# Reworking a minibinder against ribosomal protein uL24

## The target and its site

The target is the large ribosomal subunit protein uL24 from the Terrabacteria group of bacteria; the sequence shown may be one domain of it. uL24 is a component of the large subunit of the ribosome.

Target sequence: MSSIGIKTGDTIEVVTGKDRGKRGKVLAADPATARVIVEGRNIAKRHTKPRPVPGSGGQQMAPGGVLDLEAPLRRSNVMLVCPSCDQATRIGKKVGDGRNVRVCKKCGSDIDK

The binder is a 74-residue minibinder, and this is where it started.

Starting binder: GPDYERMSAEALLRRFDRVRREYEAAGDRDPALESEADDLAAEVMHKDREALARYPALRRWIFEHPERVLYPGQ

Folding the sequences together gives this model.
Amino acid sequence: MSSIGIKTGDTIEVVTGKDRGKRGKVLAADPATARVIVEGRNIAKRHTKPRPVPGSGGQQMAPGGVLDLEAPLRRSNVMLVCPSCDQATRIGKKVGDGRNVRVCKKCGSDIDK
Amino acid sequence: GPDYERMSAEALLRRFDRVRREYEAAGDRDPALESEADDLAAEVMHKDREALARYPALRRWIFEHPERVLYPGQ
């Protein structure tokens, strides 16, 4: 499984598109599809279907609705924001105490504390 | 089906799990169950912003077909 270097809870900066330069917290990341979902970014409207009202046996229909949801961003369209230097950065790796640690390539600080 | 607007995120997640299991038991081919699970997944995510981090089955469902759940082409 390929690693994308971004984890839930990270702050990222969007580097292209309508949200370019804006930041947000990662709600979920999927290495298999190279996608991240970022709070408050890449908002799309989802229309839900009308469905039978509970207990009506299908005789009444609740109307559908509209939800504002974060659509996935490609990993390549975001950069990690280093918590130490507050800059969008590429991510290095090192082994510390028997585990992999992400390292900011701009300031050298550990990202995983 | 239930009135999603009045359900808690926890109740919606429980229904998502039930509908998803029924869909899987039907061989991953029942379009009505699939559509309901898609709507429930979106409703859970809307009501509980932390749900994707907490619930692996929800996360797998959304990331397997993000265009269907999160990019409504409708």

The site on the target is mostly strand and loop. Its greasy part includes A28, A29, I37, L67 and L69, with A71 and P72 at one edge. Its charged part includes R46, K49 and R51, while E70 supplies a negative charge beside the greasy patch.

The starting binder met this surface mainly with helices 2 and 3 and the loops after them. Binder F63 covered target A28, A29, D30, R35 and I37, and binder M45 and L52 added greasy contacts. Binder D39 formed salt bridges with target R46 and R51, and binder R49 paired with target E70.

Structures and binding effects alike came from a computer model's predictions, sensible guesses perhaps, but not measurements. Each mutant was compared with the running best at that point.

## P2E/S35E

If you made P2E/S35E in this binder, binding to the target was predicted to stay put. The running best remained the starting binder.

Residue 2, in a loop near the start of the chain, had no steady target contact before or after. S35, on helix 2, had hydrogen-bonded to target K49 and R51. E35 gave up R51 but formed a salt bridge with K49. Trading hydrogen bonds for a charge pair may have come out roughly even.

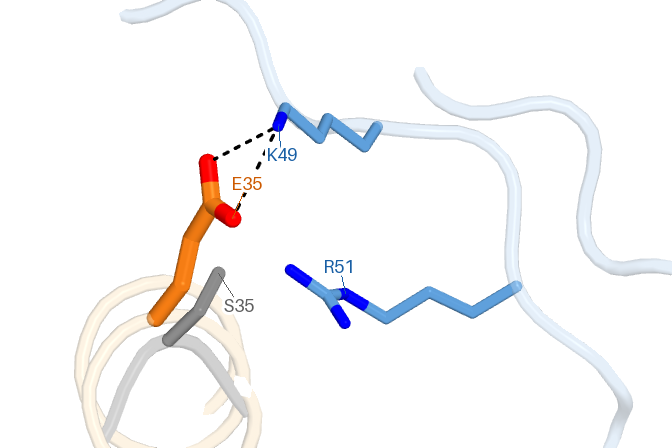
Close-up of S35E with target K49 and R51; the old side chain is gray, the new one orange and the target's residues blue. Dashes in these pictures mark polar contacts in a single prediction; only those that persist from model to model count as bonds in the text.

## E50R

Carrying E50R, the binder was now predicted to bind the target as readily as before, so the mutation was not kept.

E50 sits in the loop after helix 2, where it only grazed target K25. R50 made no steady contact. Nearby, binder R49 gained a hydrogen bond to the backbone of target D68, while binder Y71 lost one to the backbone of P72. With so little touching the target at position 50, a small effect is unsurprising.

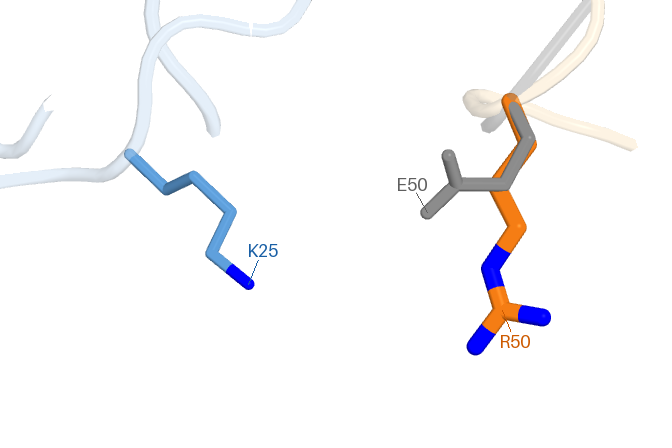
Close-up of E50R with target K25.

## E43Y/H46Y

The binder was altered by E43Y/H46Y, and its predicted grip on the target was thereby tightened. This mutant became the running best.

Both positions lie on helix 2, and both original side chains rested against target L67. Y43 kept that contact and added packing and a hydrogen bond to target T48. Y46 kept L67 and reached L69 as well. The likely reason is that two aromatic rings suit this greasy strand better than a charged glutamate and a smaller histidine, though the pair was tested together. The hydrogen bond from Y71 to the backbone of P72 was lost.

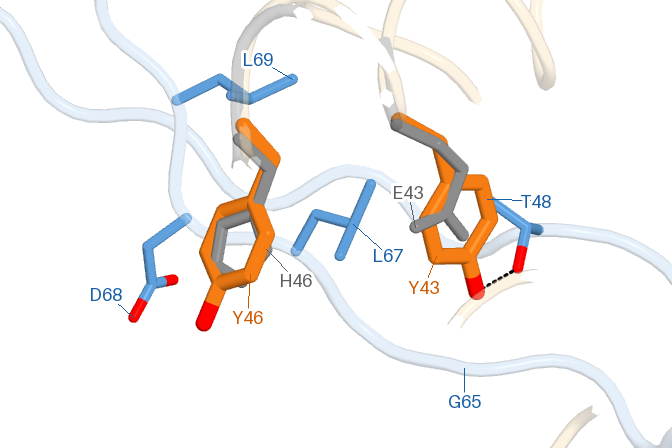
Close-up of E43Y and H46Y with target T48, G65, L67, D68 and L69.

## Y46A/R49E

For the Y46A/R49E mutant, the interface with the target was predicted to bind far worse. The running best stood.

On helix 2, A46 still touched target L67 but lost L69. In the following loop, R49 had formed a salt bridge with target E70; E49 lost it and sat near target E39, a like charge. Binder M45 also lost its contacts with I37 and E70. Lost packing and reversed charge could each have hurt, and this mutant cannot separate them.

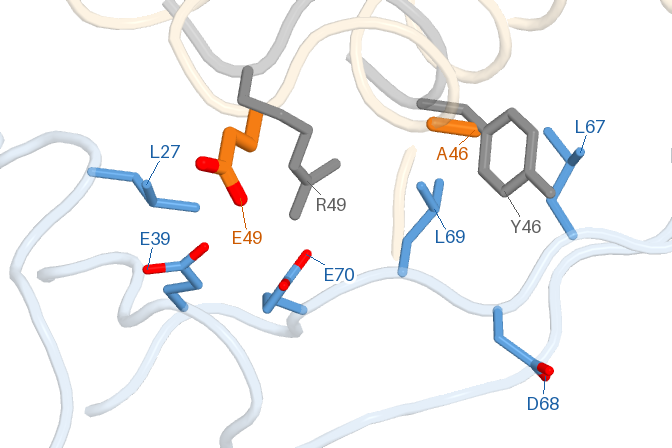
Close-up of Y46A and R49E with target L27, E39, L67, D68, L69 and E70.

## F63N

If you made F63N in this binder, binding to the target was predicted to go down sharply. The mutation was dropped.

F63, on helix 3, had packed against target A28, A29, D30, R35 and I37. N63 only brushed A28, A29 and D30. Binder M45 lost its contacts with I37, L69 and E70, while binder A42 picked up R46. A small polar side chain probably cannot replace a large aromatic one over this greasy surface.

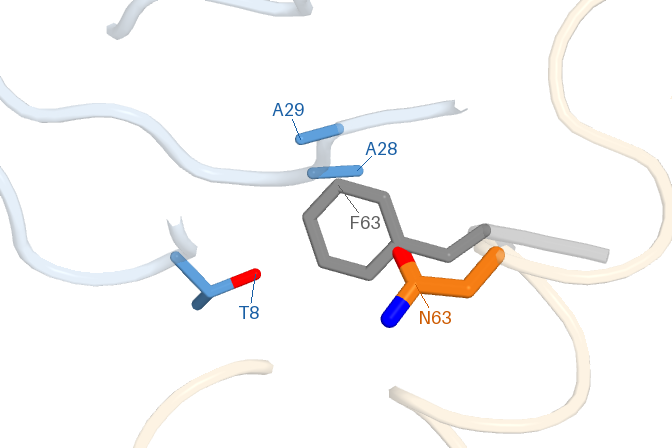
Close-up of F63N with target T8, A28 and A29, the old binder laid onto the new pose.

## L70F

Carrying L70F, the binder was now predicted to bind the target more readily, and it became the running best.

Position 70 is near the end of helix 3. L70 had packed against target L69, A71 and P72; F70 held all three and added E70. The larger, flat aromatic side chain probably covers this edge of the site more fully.

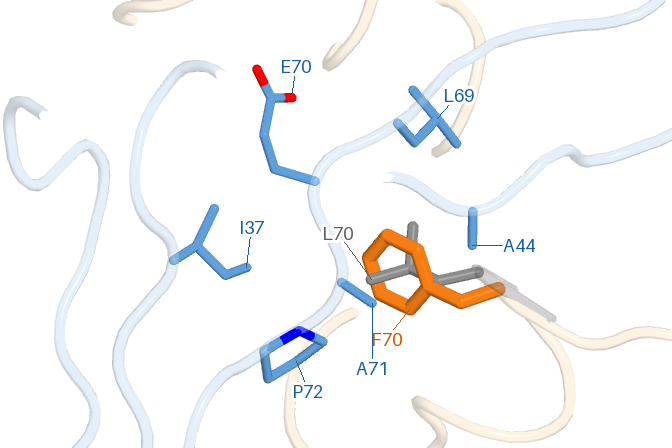
Close-up of L70F with target I37, A44, L69, E70, A71 and P72.

## E34R/Y46H

The binder was altered by E34R/Y46H, and its predicted grip on the target was thereby kept as it was. The running best kept E34 and Y46.

Residue 34, on helix 2, had no steady target contact as either glutamate or arginine. H46 restored the starting residue, keeping target L67 but losing L69. Binder Y71 also lost A44. The histidine, itself aromatic, may be an adequate stand-in for tyrosine here, unless E34R masked a small loss.

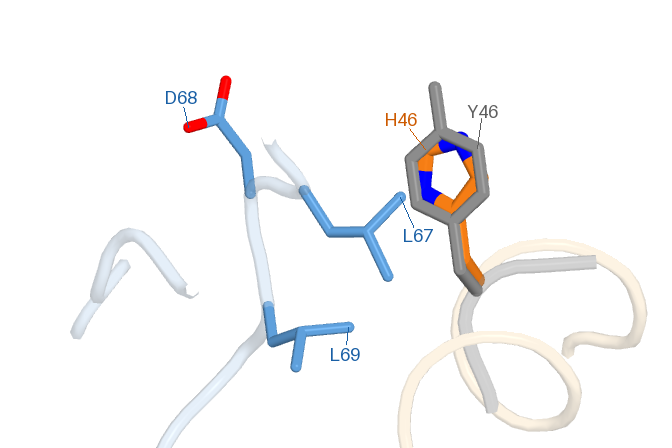
Close-up of Y46H with target L67, D68 and L69.

## E36D/R59I

For the E36D/R59I mutant, the interface with the target was predicted to bind worse, and neither mutation was carried forward.

On helix 2, E36 had packed against target R51; D36 formed a salt bridge with it. On helix 3, R59 had been only marginally close to A28 and A29, and I59 had no steady contact. Binder S35 lost its side-chain hydrogen bond to R51, and F63 lost A29. R49 gained contacts with D68 and E70. The new salt bridge did not prevent the decline, and the contacts do not settle which mutation was responsible.

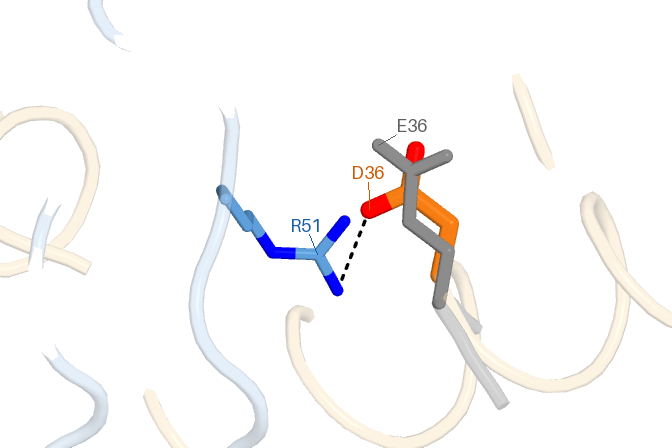
Close-up of E36D with target R51.

## E50R/P66A

If you made E50R/P66A in this binder, binding to the target was predicted to go up. This mutant became the running best.

R50 again had no steady target contact, as was true of E50 in the running best. On helix 3, A66 still packed against target P72, as P66 had. Binder Y71 lost A44. The listed contacts do not explain the gain. One possibility is that alanine suits a helix better than proline does, but the two mutations were not separated in this background.

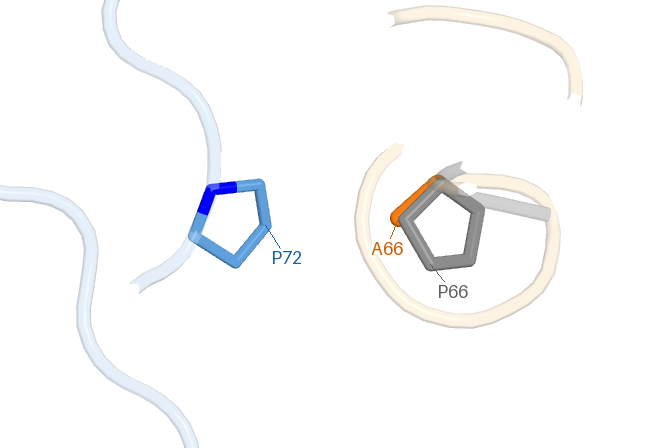
Close-up of P66A with target P72.

## Y46P/I62L

Carrying Y46P/I62L, the binder was now predicted to bind the target far less readily. The running best was unchanged.

P46 kept target L69 but lost L67. On helix 3, I62 had only skimmed I37, and L62 made no steady contact. Elsewhere on the binder, Y4 lost R51, D39 lost its hydrogen bond to the backbone of K49, and Y43 lost its packing on T48. Proline commonly disrupts helices, so strain in helix 2 is a plausible cause, though I62L was present too.

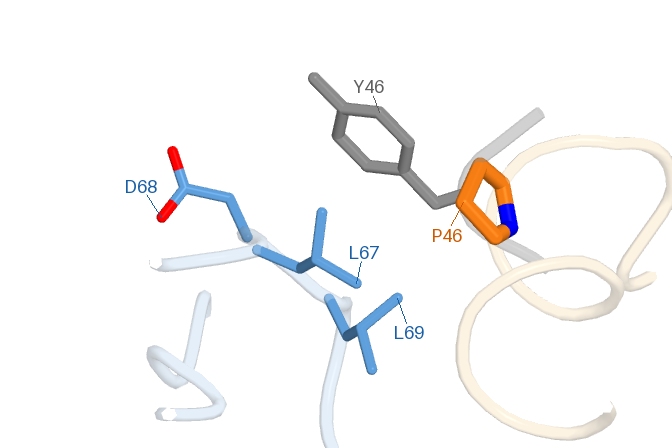
Close-up of Y46P with target L67, D68 and L69.

## Y4V/D39L

The binder was altered by Y4V/D39L, and its predicted grip on the target was thereby kept as it was. Neither mutation was adopted.

Y4, in a loop near the start of the chain, had packed against target R51; V4 had no steady contact. On helix 2, D39 had formed salt bridges with R46 and R51, plus contacts with T48 and K49. L39 only lightly approached R46, T48 and R51. Binder E36 and Y43 lost contacts too, while A42, R49 and Y71 gained some. Those gains may have compensated, but the contacts alone would not have foretold a draw.

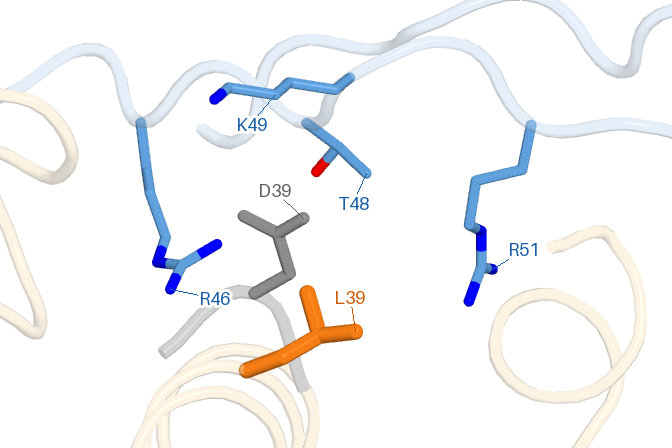
Close-up of D39L with target R46, T48, K49 and R51.

## A42Q/F70W

For the A42Q/F70W mutant, the interface with the target was predicted to bind far worse, so the running best held.

On helix 2, A42 had lain lightly near target R46, L67 and L69; Q42 packed against R46 and L69 and hydrogen-bonded to R46. On helix 3, W70 kept every contact of F70 and added A44 and R46. Yet the backbone hydrogen bond from binder R68 to R46 disappeared, as did Y71's contact with A71. Added bulk may have disturbed the fit, but the gained contacts do not explain the large drop, and either mutation could be to blame.

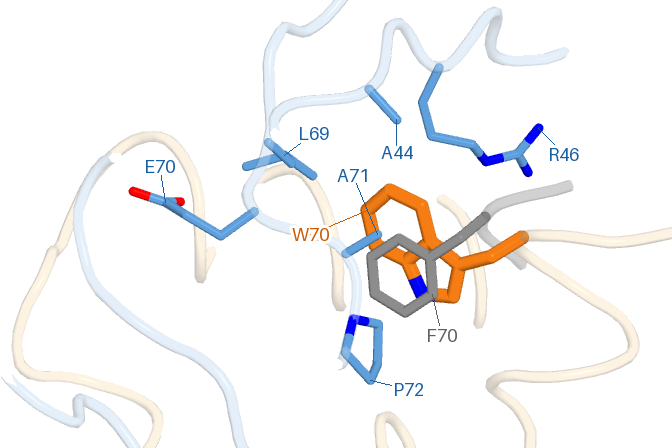
Close-up of F70W with target A44, R46, L69, E70, A71 and P72.

## P2Y

If you made P2Y in this binder, binding to the target was predicted to stay put, and P2 was retained.

In the running best, P2 packed against target P54, and Y2 did the same. Binder S35 gained contact with K49. The unchanged main contact fits the unchanged prediction.

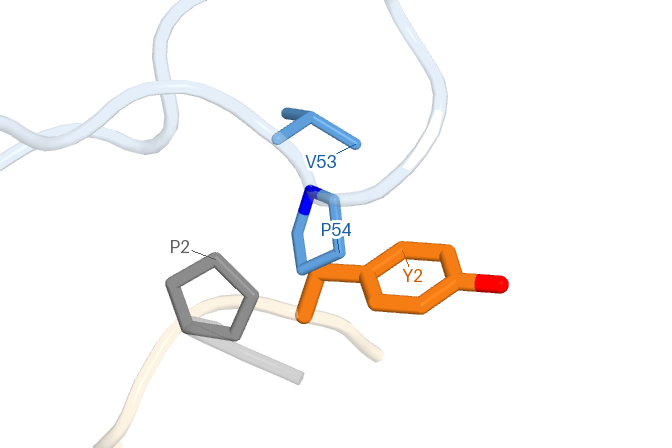
Close-up of P2Y with target V53 and P54, the old binder laid onto the new pose.

## L52N/F63Q

Carrying L52N/F63Q, the binder was now predicted to bind the target far less readily. The running best stayed in place.

L52, in the loop after helix 2, had packed against target A28 and I37. F63 by then covered A28, A29, D30, R35, V36, I37 and P72. For the mutant, the model could not place the binder dependably, so no new contacts can be read. Two polar side chains probably suit this greasy area poorly, but their shares of the loss are unknown.

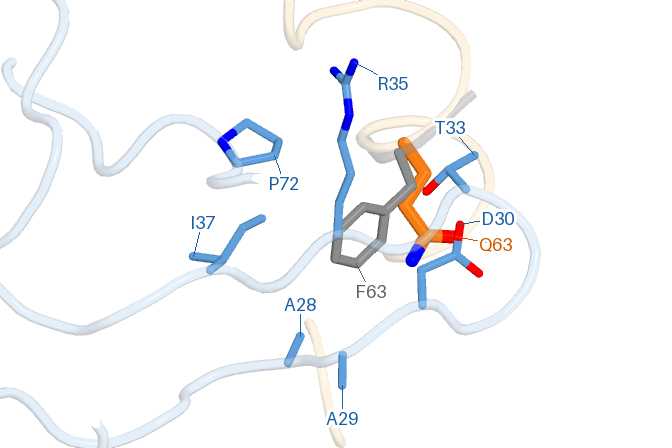
Close-up of F63Q with target A28, A29, D30, T33, R35, I37 and P72, the mutant laid onto the earlier design's pose.

## F63V

The binder was altered by F63V, and its predicted grip on the target was thereby greatly loosened. F63 was kept.

V63 packed against target D30, T33 and R35 but lost A28, A29, V36, I37 and P72. Binder M45 lost I37 and L52 lost A28, while F70 gained A44. Valine is greasy but smaller and has no ring, so greasiness alone was probably not enough here.

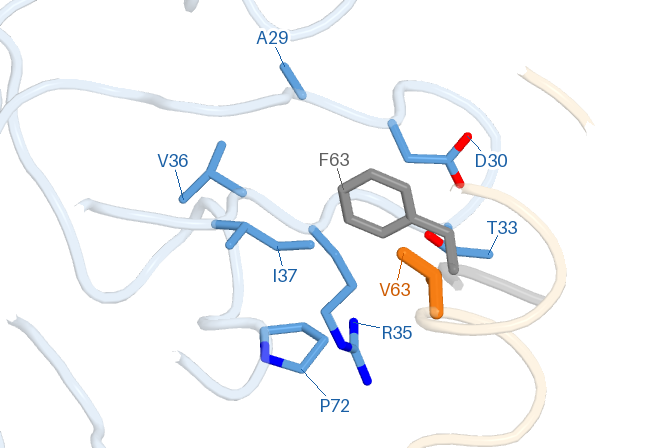
Close-up of F63V with target A29, D30, T33, R35, V36, I37 and P72.

## E36S

For the E36S mutant, the interface with the target was predicted to bind no differently, and E36 stayed.

S36 lost the packing against target R51. Binder Y4 also lost R51, and D39 lost T48 and its hydrogen bond to the backbone of K49, while Y71 gained A44. These contacts with the charged edge seem to contribute little to the prediction.

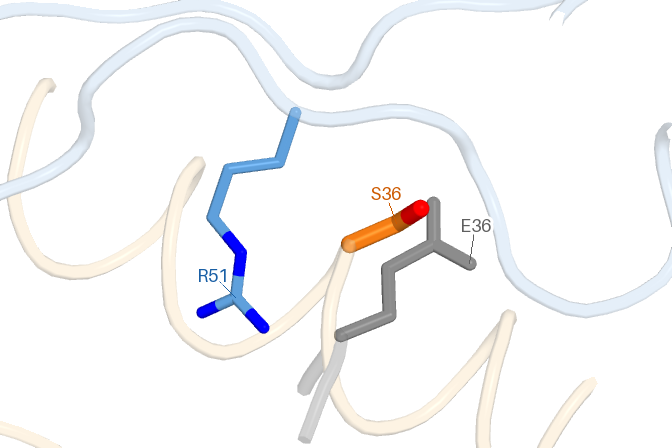
Close-up of E36S with target R51.

## The overall best

The best binder overall was the E50R/P66A mutant, which also carried E43Y, H46Y and L70F from earlier rounds. It was predicted to bind far better than the starting binder, and its modelled interface was confident.

Final binder: GPDYERMSAEALLRRFDRVRREYEAAGDRDPALESEADDLAAYVMYKDRRALARYPALRRWIFEHAERVFYPGQ

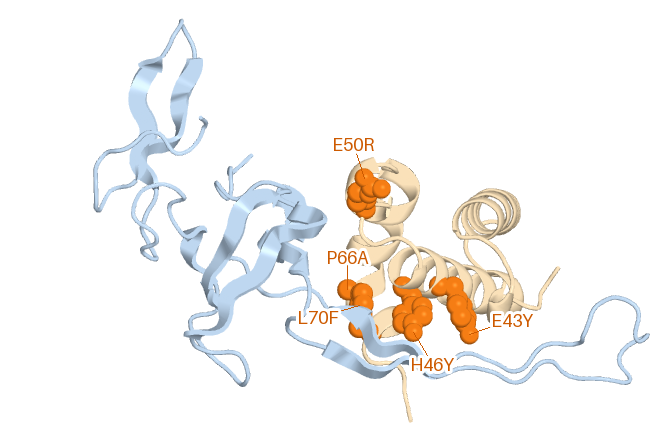
The whole final complex, with the target pale blue, the binder pale orange and the side chains that differ from the start shown as orange spheres.

## What this target wants from a binder

The predictions favor a large aromatic side chain at the center of the greasy surface. Binder F63 fills that role over target A28, A29 and I37; asparagine and valine each failed there alone, and glutamine failed alongside L52N. Keep L52 as well, with the caution that it was never tested by itself.

Around target L67 and L69, the predictions favor aromatic residues on helix 2. Y43 came in with Y46, so their shares of the gain are uncertain, and histidine at 46 did about as well alongside E34R. Avoid proline at 46, and be wary of alanine, though both were tested with partners. R49 suits target E70 by charge, and reversing it looks risky for the same reason, with the same doubt.

At the edge formed by target L69, A71 and P72, phenylalanine at 70 was favored over leucine. Tryptophan came with a large predicted loss, but A42Q was present too. Alanine at 66 is a reasonable choice, although its benefit was not isolated from E50R.

The charged edge around target K49 and R51 was more forgiving. Changes at binder positions 4, 35, 36 and 39 often left the prediction level, even when salt bridges or hydrogen bonds were lost. The exception, E36D, came with R59I. The predictions therefore favor securing the greasy center first and treating extra polar contacts at this edge as secondary.